Q: What is the target, and where is the binder meant to sit?

A: It is a Uma2 family endonuclease from Cyanophyceae, possibly just one domain of it. The site is an exposed strand edge beside a largely hydrophobic patch.

Q: Here is the target sequence: MQSIIQNPDSVKLIVEVVSTNWRDDYYNKLRDYEEMGIEEYWILDYAALGARKFIGNPKQPTIFVCHLVDGEYQMTSFTGNSPIVSPTFPQFNLSAQEIFDLAL

And here is the starting design, an 82-residue minibinder: QPPRTHRLYVEVDGERIAEPEFDADDGRLTAFLYDGATAETLTKALRLAVRLHEAAKRLLAAGAPDRIRERLERLIAREFGR

In silico complex, binder last:
């Protein structure tokens, strides 16, 4: 974290892989990166650990993309075979399911 | 005593394009992508993120945290052709 704070303009995108401390990724890290001005932040909840209000009922593996618009993150969720949209990398062309399948 | 935080670097032609970081204290994997990163870099980073996370967690659970850096380096090298 300290290295990012020193040179935030050099970081294009941050990916956090969700672990058992999932609240940190959805609340604390999201707020911190938003305040630092990080243009794009991904939450990779491959184990479906987040709360149902984020990842649905029944819970399913989900990728969130947060894009900074006028100083505030706009969060979009992606599941299954829907193509993920990355504003920073518009040529990116994979779905959440394809990413999770490739990790196996 | 082995380090609690494992920070690795992905460089292409001398330019740092990505930096995976694993924190053994909370089992957190974070990947930072830099200006040299492309959509292909993002694809590779996402593919690796789950593998790196699972590999590091498995080594922690097996009582072998001293092997985490080597395992993560090998996985990164395999994906980026190193």
């Amino acid at each position: 974290m300290q290295s990012i704070i020193q040179n935030p303009d050099s970081v294009k995108l941050i990916v956090e892989v969700v672990s058992t401390n999932w609240r940190d990724d959805y609340y604390n890290k999201l707020r911190d990166y938003e305040e630092m001005g990080i243009e794009e932040y991904w939450i990779l909840d491959y184990a479906a650990l987040g709360a149902r209000k984020f990842i649905g009922n029944p819970k399913q593996p989900t990728i969130f993309v947060c894009h900074l618009v006028d100083g505030e993150y706009q969060m979009t969720s992606f599941t299954g075979n829907s193509p993920i949209v990355s504003p920073t990398f518009p040529q990116f062309n994979l779905s959440a399911q394809e990413i999770f399948d490739l990790a196996l | 005593q082995p380090p609690r935080t494992h920070r690795l670097y992905v460089e292409v032609d001398g330019e740092r394009i990505a930096e995976p970081e694993f924190d053994a204290d909370d089992g957190r994997l974070t990947a930072f992508l830099y200006d040299g990163a492309t959509a292909e870099t993002l694809t590779k980073a996402l593919r690796l993120a789950v593998r790196l996370h699972e590999a590091a967690k498995r080594l922690l659970a097996a009582g072998a945290p001293d092997r985490i850096r080597e395992r993560l380096e090998r996985l990164i090298a395999r994906e980026f052709g190193r």

How do they fit together?

A: All structures and outcomes here are computed, with no experimental confirmation. The binder's third strand pairs with the target's edge: binder L29, A31 and L33, followed by loop residue D35, form backbone hydrogen bonds along the target from V17 to S10. The binder's first helix lays L42, L46 and V50 over the hydrophobic patch, while its H53 and E54 hydrogen-bond to target Y46.

Q: Call the best design so far the incumbent, and build each variant on it. Do the binder mutations D26Y, A37Y and E54W strengthen its hold?

A: No, predicted binding gets weaker. The new loop tyrosines find partners, Y26 against target N21 and Y37 against target K12 and F89. In the helix, W54 still touches target Y46 but loses the glutamate's hydrogen bond. That loss may contribute, though the three mutations cannot be separated.

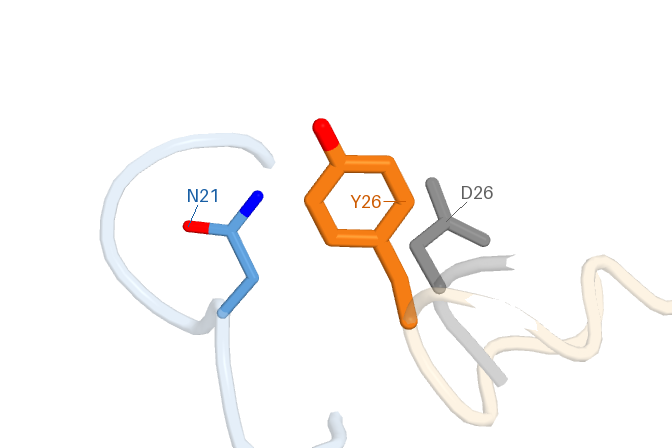
D26Y near target N21, with the old side chain gray, the new one orange and target residues blue. In every panel, a dashed line is a polar contact in that particular model; only those that persist from model to model count as bonds in the text.

Q: Is the L29R, A31I and L33R variant going to bind worse?

A: Yes, far worse in the prediction, with no reliable placement on the target. All three positions belong to the pairing strand, where L29 rests against target V17 and L33 against target L13. Charged arginines plausibly suit those greasy neighbors poorly, but no single mutation can be blamed.

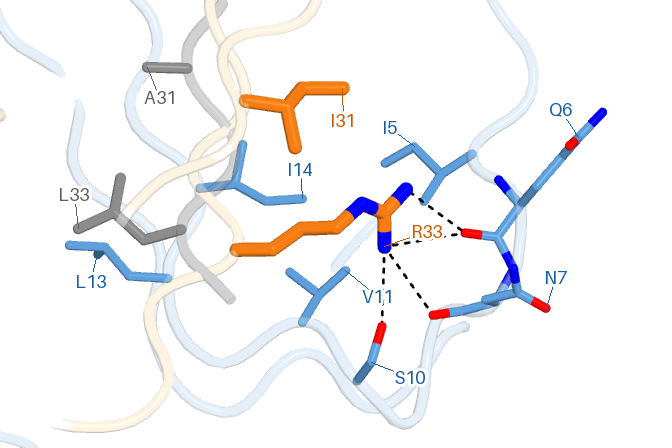
L33R and A31I, with target residues including S10, V11, L13 and I14.

Q: Any binding penalty from R28D, A37F and L42I?

A: None predicted, and no bonus either. On the strand, R28D trades salt bridges with target D24 and D25 for one with target K29, and sits close to like charges. In the helix, I42 keeps target F89 and F92 but loses L13 and W42. Loop residue F37 only grazes target F89, as alanine does. The contacts leave it unclear why the losses cost so little.

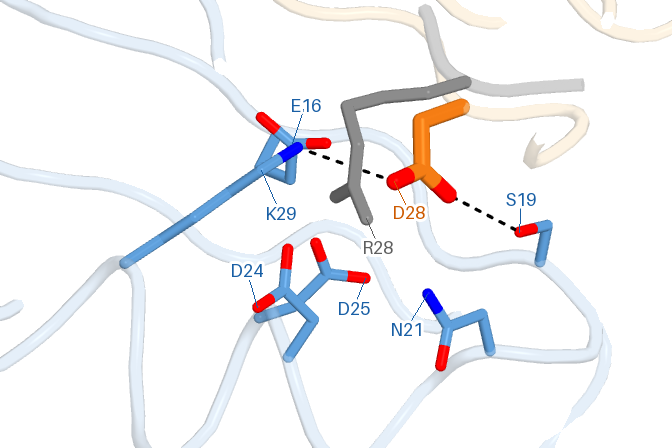
R28D among target E16, D24, D25 and K29.

Q: Tighter or looser binding after D26M, T30E and L46Y?

A: Far looser is the prediction, and no trustworthy pose emerges. In the incumbent, loop residue D26 hardly reaches the target, T30 hydrogen-bonds to target E16, and L46 nestles among target V15, W42, L44, F92 and I99. Glutamate might repel that E16 and tyrosine might crowd the pocket, but both are inferences.

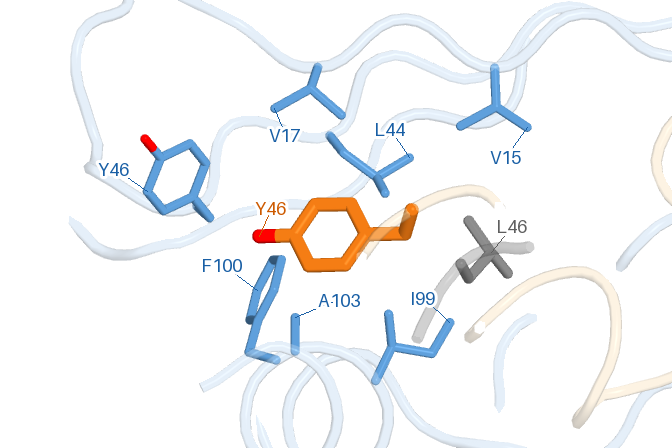
L46Y with target residues including V15, L44 and I99.

Q: What is the net effect of giving the incumbent E21R?

A: No net effect on computed binding. This position is on the binder's second strand, and neither side chain makes lasting contact with the target, which probably explains why reversing the charge matters little.

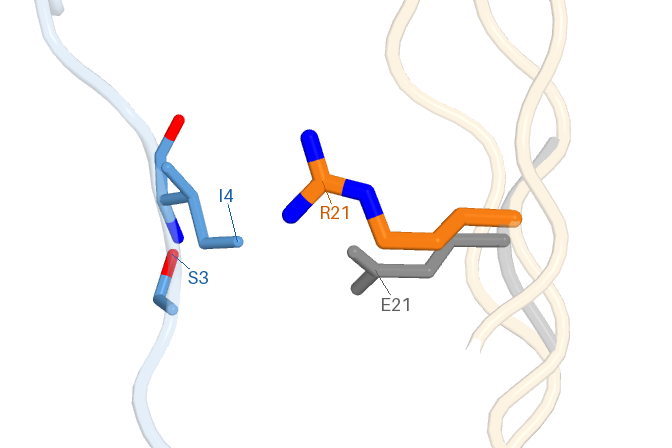
E21R with target S3 and I4.

Q: Does F32Y tend to improve or spoil binding?

A: It seems to do neither in the prediction. This pairing-strand ring stays against target I14 and exchanges target I4 for I5. The added hydroxyl finds no hydrogen-bond partner on the target, and the starting design remains the incumbent.

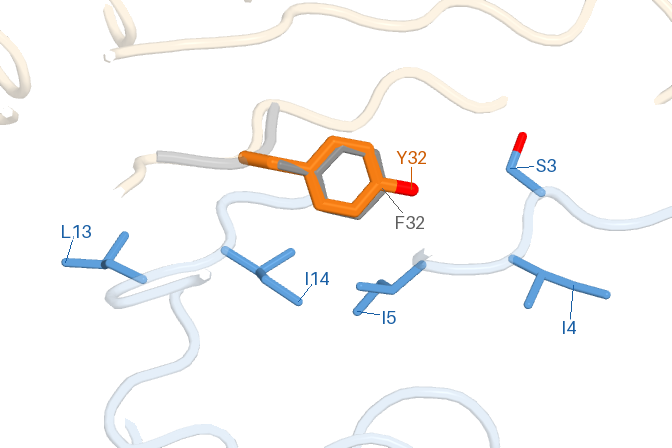
F32Y beside target I4, I5 and I14.

Q: Does L46A strengthen the binder's hold?

A: Yes, it strengthens predicted binding, and this variant becomes the incumbent. Alanine keeps contact with target F92 and I99 while giving up V15, W42 and L44. Lost contacts do not explain a gain, but leucine may be too bulky for the helix to settle comfortably. That would also fit the poor showing of the variant containing L46Y.

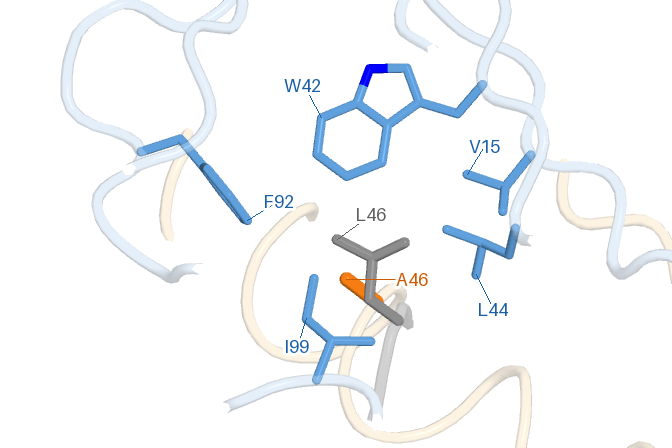
L46A facing target V15, W42, L44, F92 and I99.

Q: Is the P20A, A31I and V50I variant going to bind worse?

A: No, it is predicted to bind far better, and all three mutations join L46A in the incumbent. In the helix, V50 touches target Y46 and A103, whereas the larger isoleucine also reaches L44, I99 and F100. I31 keeps the backbone pairing with target V15, and isoleucine generally favors strands more than alanine does. Second-strand position 20 has no steady target contact either way. Fuller packing by I50 is an attractive explanation, though its share is not isolated.

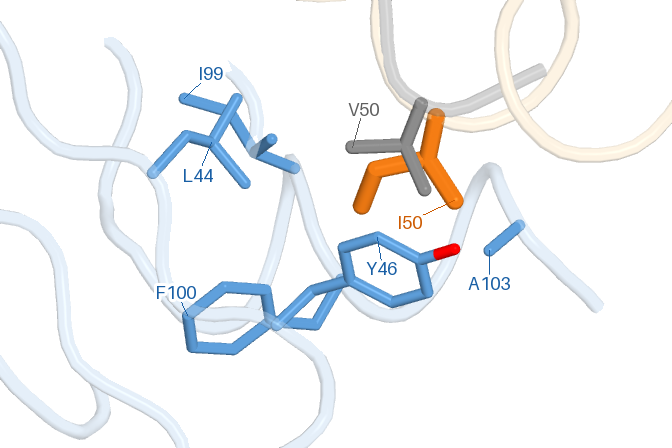
V50I among target L44, Y46, I99, F100 and A103.

Q: Any binding penalty from I31L?

A: None, and no bonus is expected either, so I31 stays. Leucine preserves the backbone bond to target V15 and adds packing against it. Either hydrophobic side chain appears adequate.

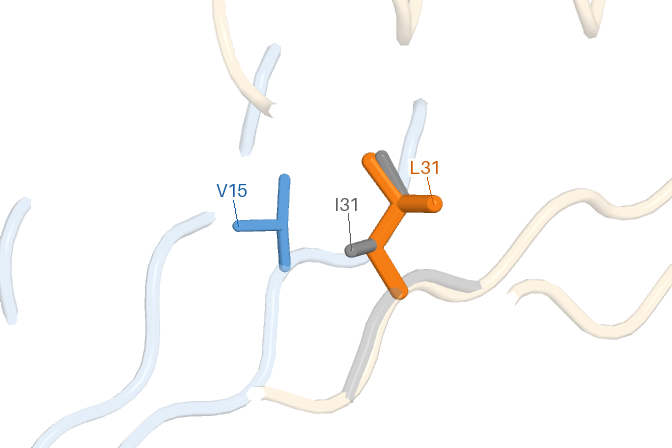
I31L beside target V15.

Q: Tighter or looser after F32Y, D35E and E54R?

A: Neither, really, as modelled. Y32 again swaps target I4 for I5. E35 retains the backbone bond to target S10 but loses the packing there. R54 gives up the hydrogen bond to target Y46 for one to the backbone of target A103, so the changes may roughly balance.

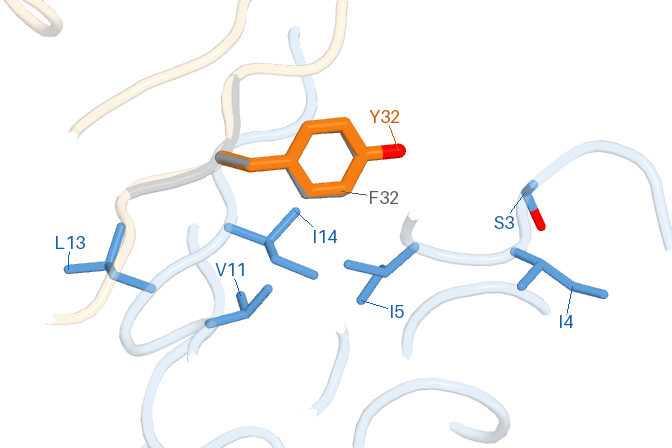
F32Y with target residues including I4, I5, V11 and I14.

Q: What is the net effect of A37E?

A: A large net loss in predicted binding. This loop alanine lightly brushes target K12 and F89; glutamate brushes only F89 and forms no salt bridge with the lysine. Elsewhere, binder L33, I50 and H53 lose contact with target F89, I99 and S19, respectively. A charge at the rim of the hydrophobic patch may unsettle the fit, though the local contacts explain little.

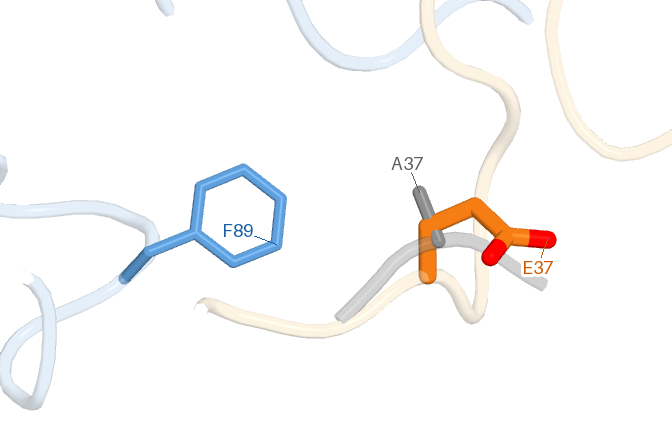
A37E near target F89.

Q: Do T30H, H53F and E54Y tend to improve or spoil binding?

A: Together they tend to spoil it, by the prediction. On the strand, H30 keeps a hydrogen bond to target E16 and adds one to K29. In the helix, neither F53 nor Y54 hydrogen-bonds to target Y46, and F53 no longer lies against it. Leaving that tyrosine without its polar partners is a plausible cause.

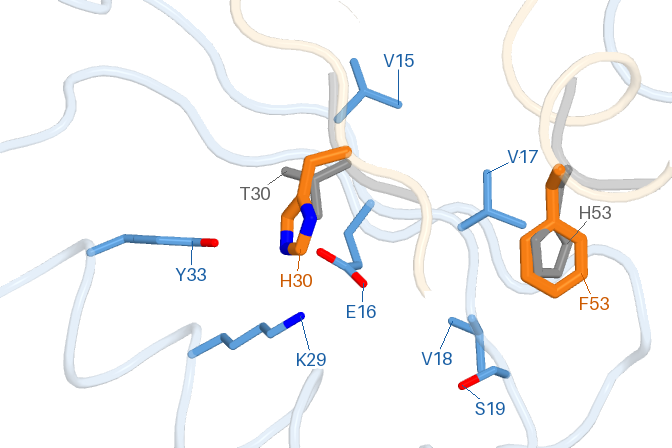
T30H and H53F with target residues including E16, V17, S19 and K29.

Q: Do I31E, D35E and A39G strengthen the hold?

A: No, modelled binding gets far weaker, and the binder shifts. E31 abandons target V15 for hydrogen bonds to target S3, I4 and Y33, and binder F32 pairs with V15 instead. E35 loses target S10, and G39, in the helix, loses target Q91. Since D35E is tolerated in an earlier variant, suspicion falls on the charge at 31 upsetting the strand's register, or on glycine loosening the helix.

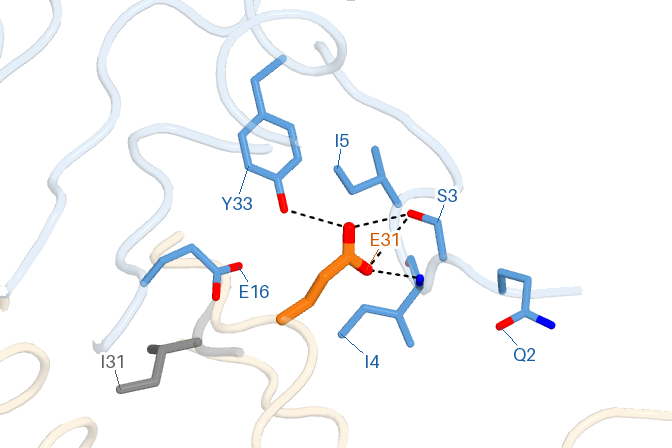
I31E with target S3, I4, E16 and Y33, the old binder overlaid on the new pose.

Q: Is the variant with E54R alone going to bind worse?

A: No, about equally in the prediction. Arginine stays against target Y46 but hydrogen-bonds to the backbone of target A103 instead, and binder K57 gains a bond to target S19. The glutamate's bond therefore looks replaceable, at least when others form.

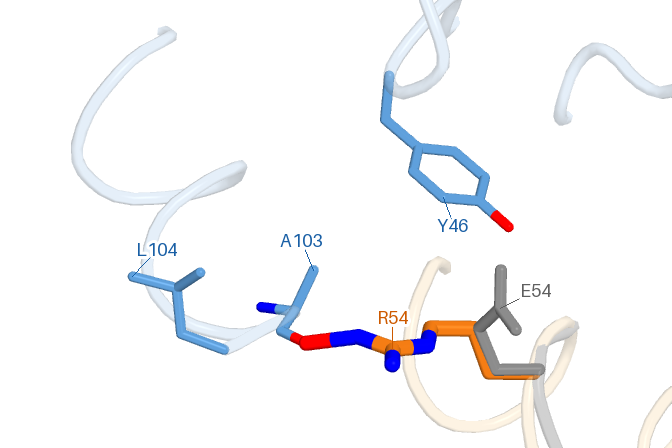
E54R near target Y46, A103 and L104.

Q: Any binding penalty from E19W, I31V and R51Y?

A: Yes, a large predicted penalty. Second-strand position 19 has no stable target contact before or after, V31 keeps the backbone bond to target V15, and helix position 51 moves its glancing contact from target L102 to A103. Binder I50 loses target I99, but these modest changes do not account well for such a drop.

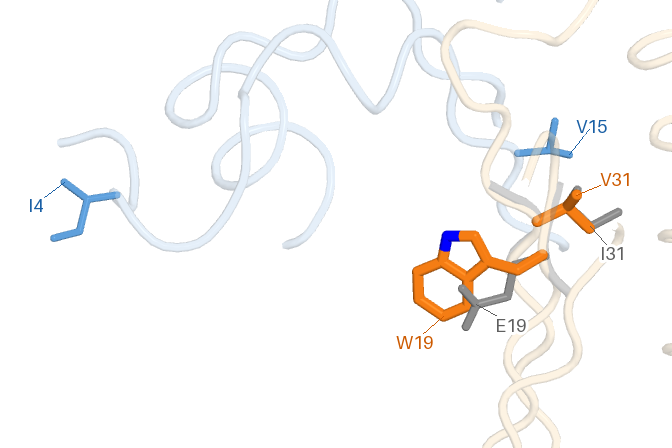
I31V and E19W with target I4 and V15.

Q: Tighter or looser after F32M, L33G and A49F?

A: Far looser, as computed. M32 keeps target I14 and trades I4 for I5. G33 retains its backbone bonds but has no side chain to meet target F89. In the helix, F49 presses against target V15 and L44, where alanine only skims the surface. Glycine may make the strand too flexible, or phenylalanine may prop the helix away.

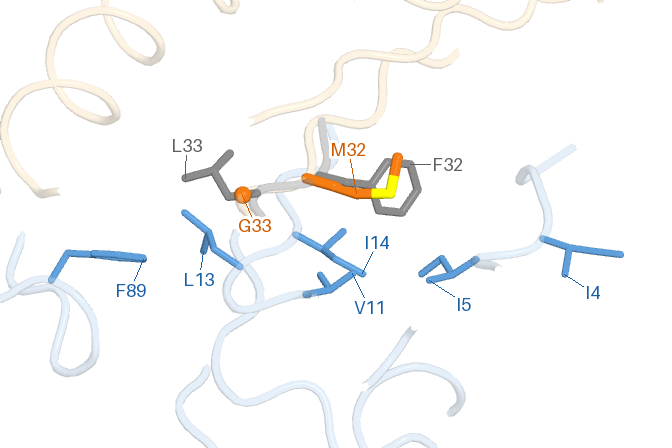
L33G and F32M with target residues including I5, L13, I14 and F89.

Q: Which design comes out best overall?

A: The one carrying P20A, A31I, L46A and V50I, predicted to bind far better than the start, with a confidently modelled interface. Its sequence is: QPPRTHRLYVEVDGERIAEAEFDADDGRLTIFLYDGATAETLTKAARLAIRLHEAAKRLLAAGAPDRIRERLERLIAREFGR

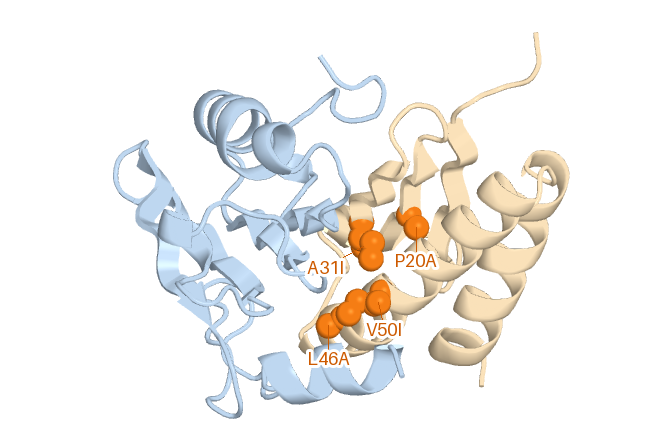
The final complex, with the target pale blue, the binder pale orange and side chains that differ from the start as orange spheres.

Q: So what does this target want from a binder?

A: The predictions favor a paired strand backed by a closely fitting helix. Binder positions 29, 31, 33 and 35 supply backbone bonds along the target's edge. The favored side chains there are mostly hydrophobic: leucine at 29 and 33, isoleucine or leucine at 31, and phenylalanine or tyrosine at 32. Binder T30 and R28 meet the target's acidic residues, although R28 appears replaceable.

On the helix, the predictions favor an aliphatic residue at 42, a small alanine at 46 and, as part of the best combination, isoleucine at 50, reaching target I99 and F100. Binder H53 hydrogen-bonds to target Y46, with either glutamate or arginine beside it at 54.

The clearest thing to avoid is glutamate at binder position 37. Combined mutations also argue, less directly, against charges at 29, 31 or 33, glycine at 33 or 39, large aromatics at 46 or 49, and stripping target Y46 of its hydrogen bonds.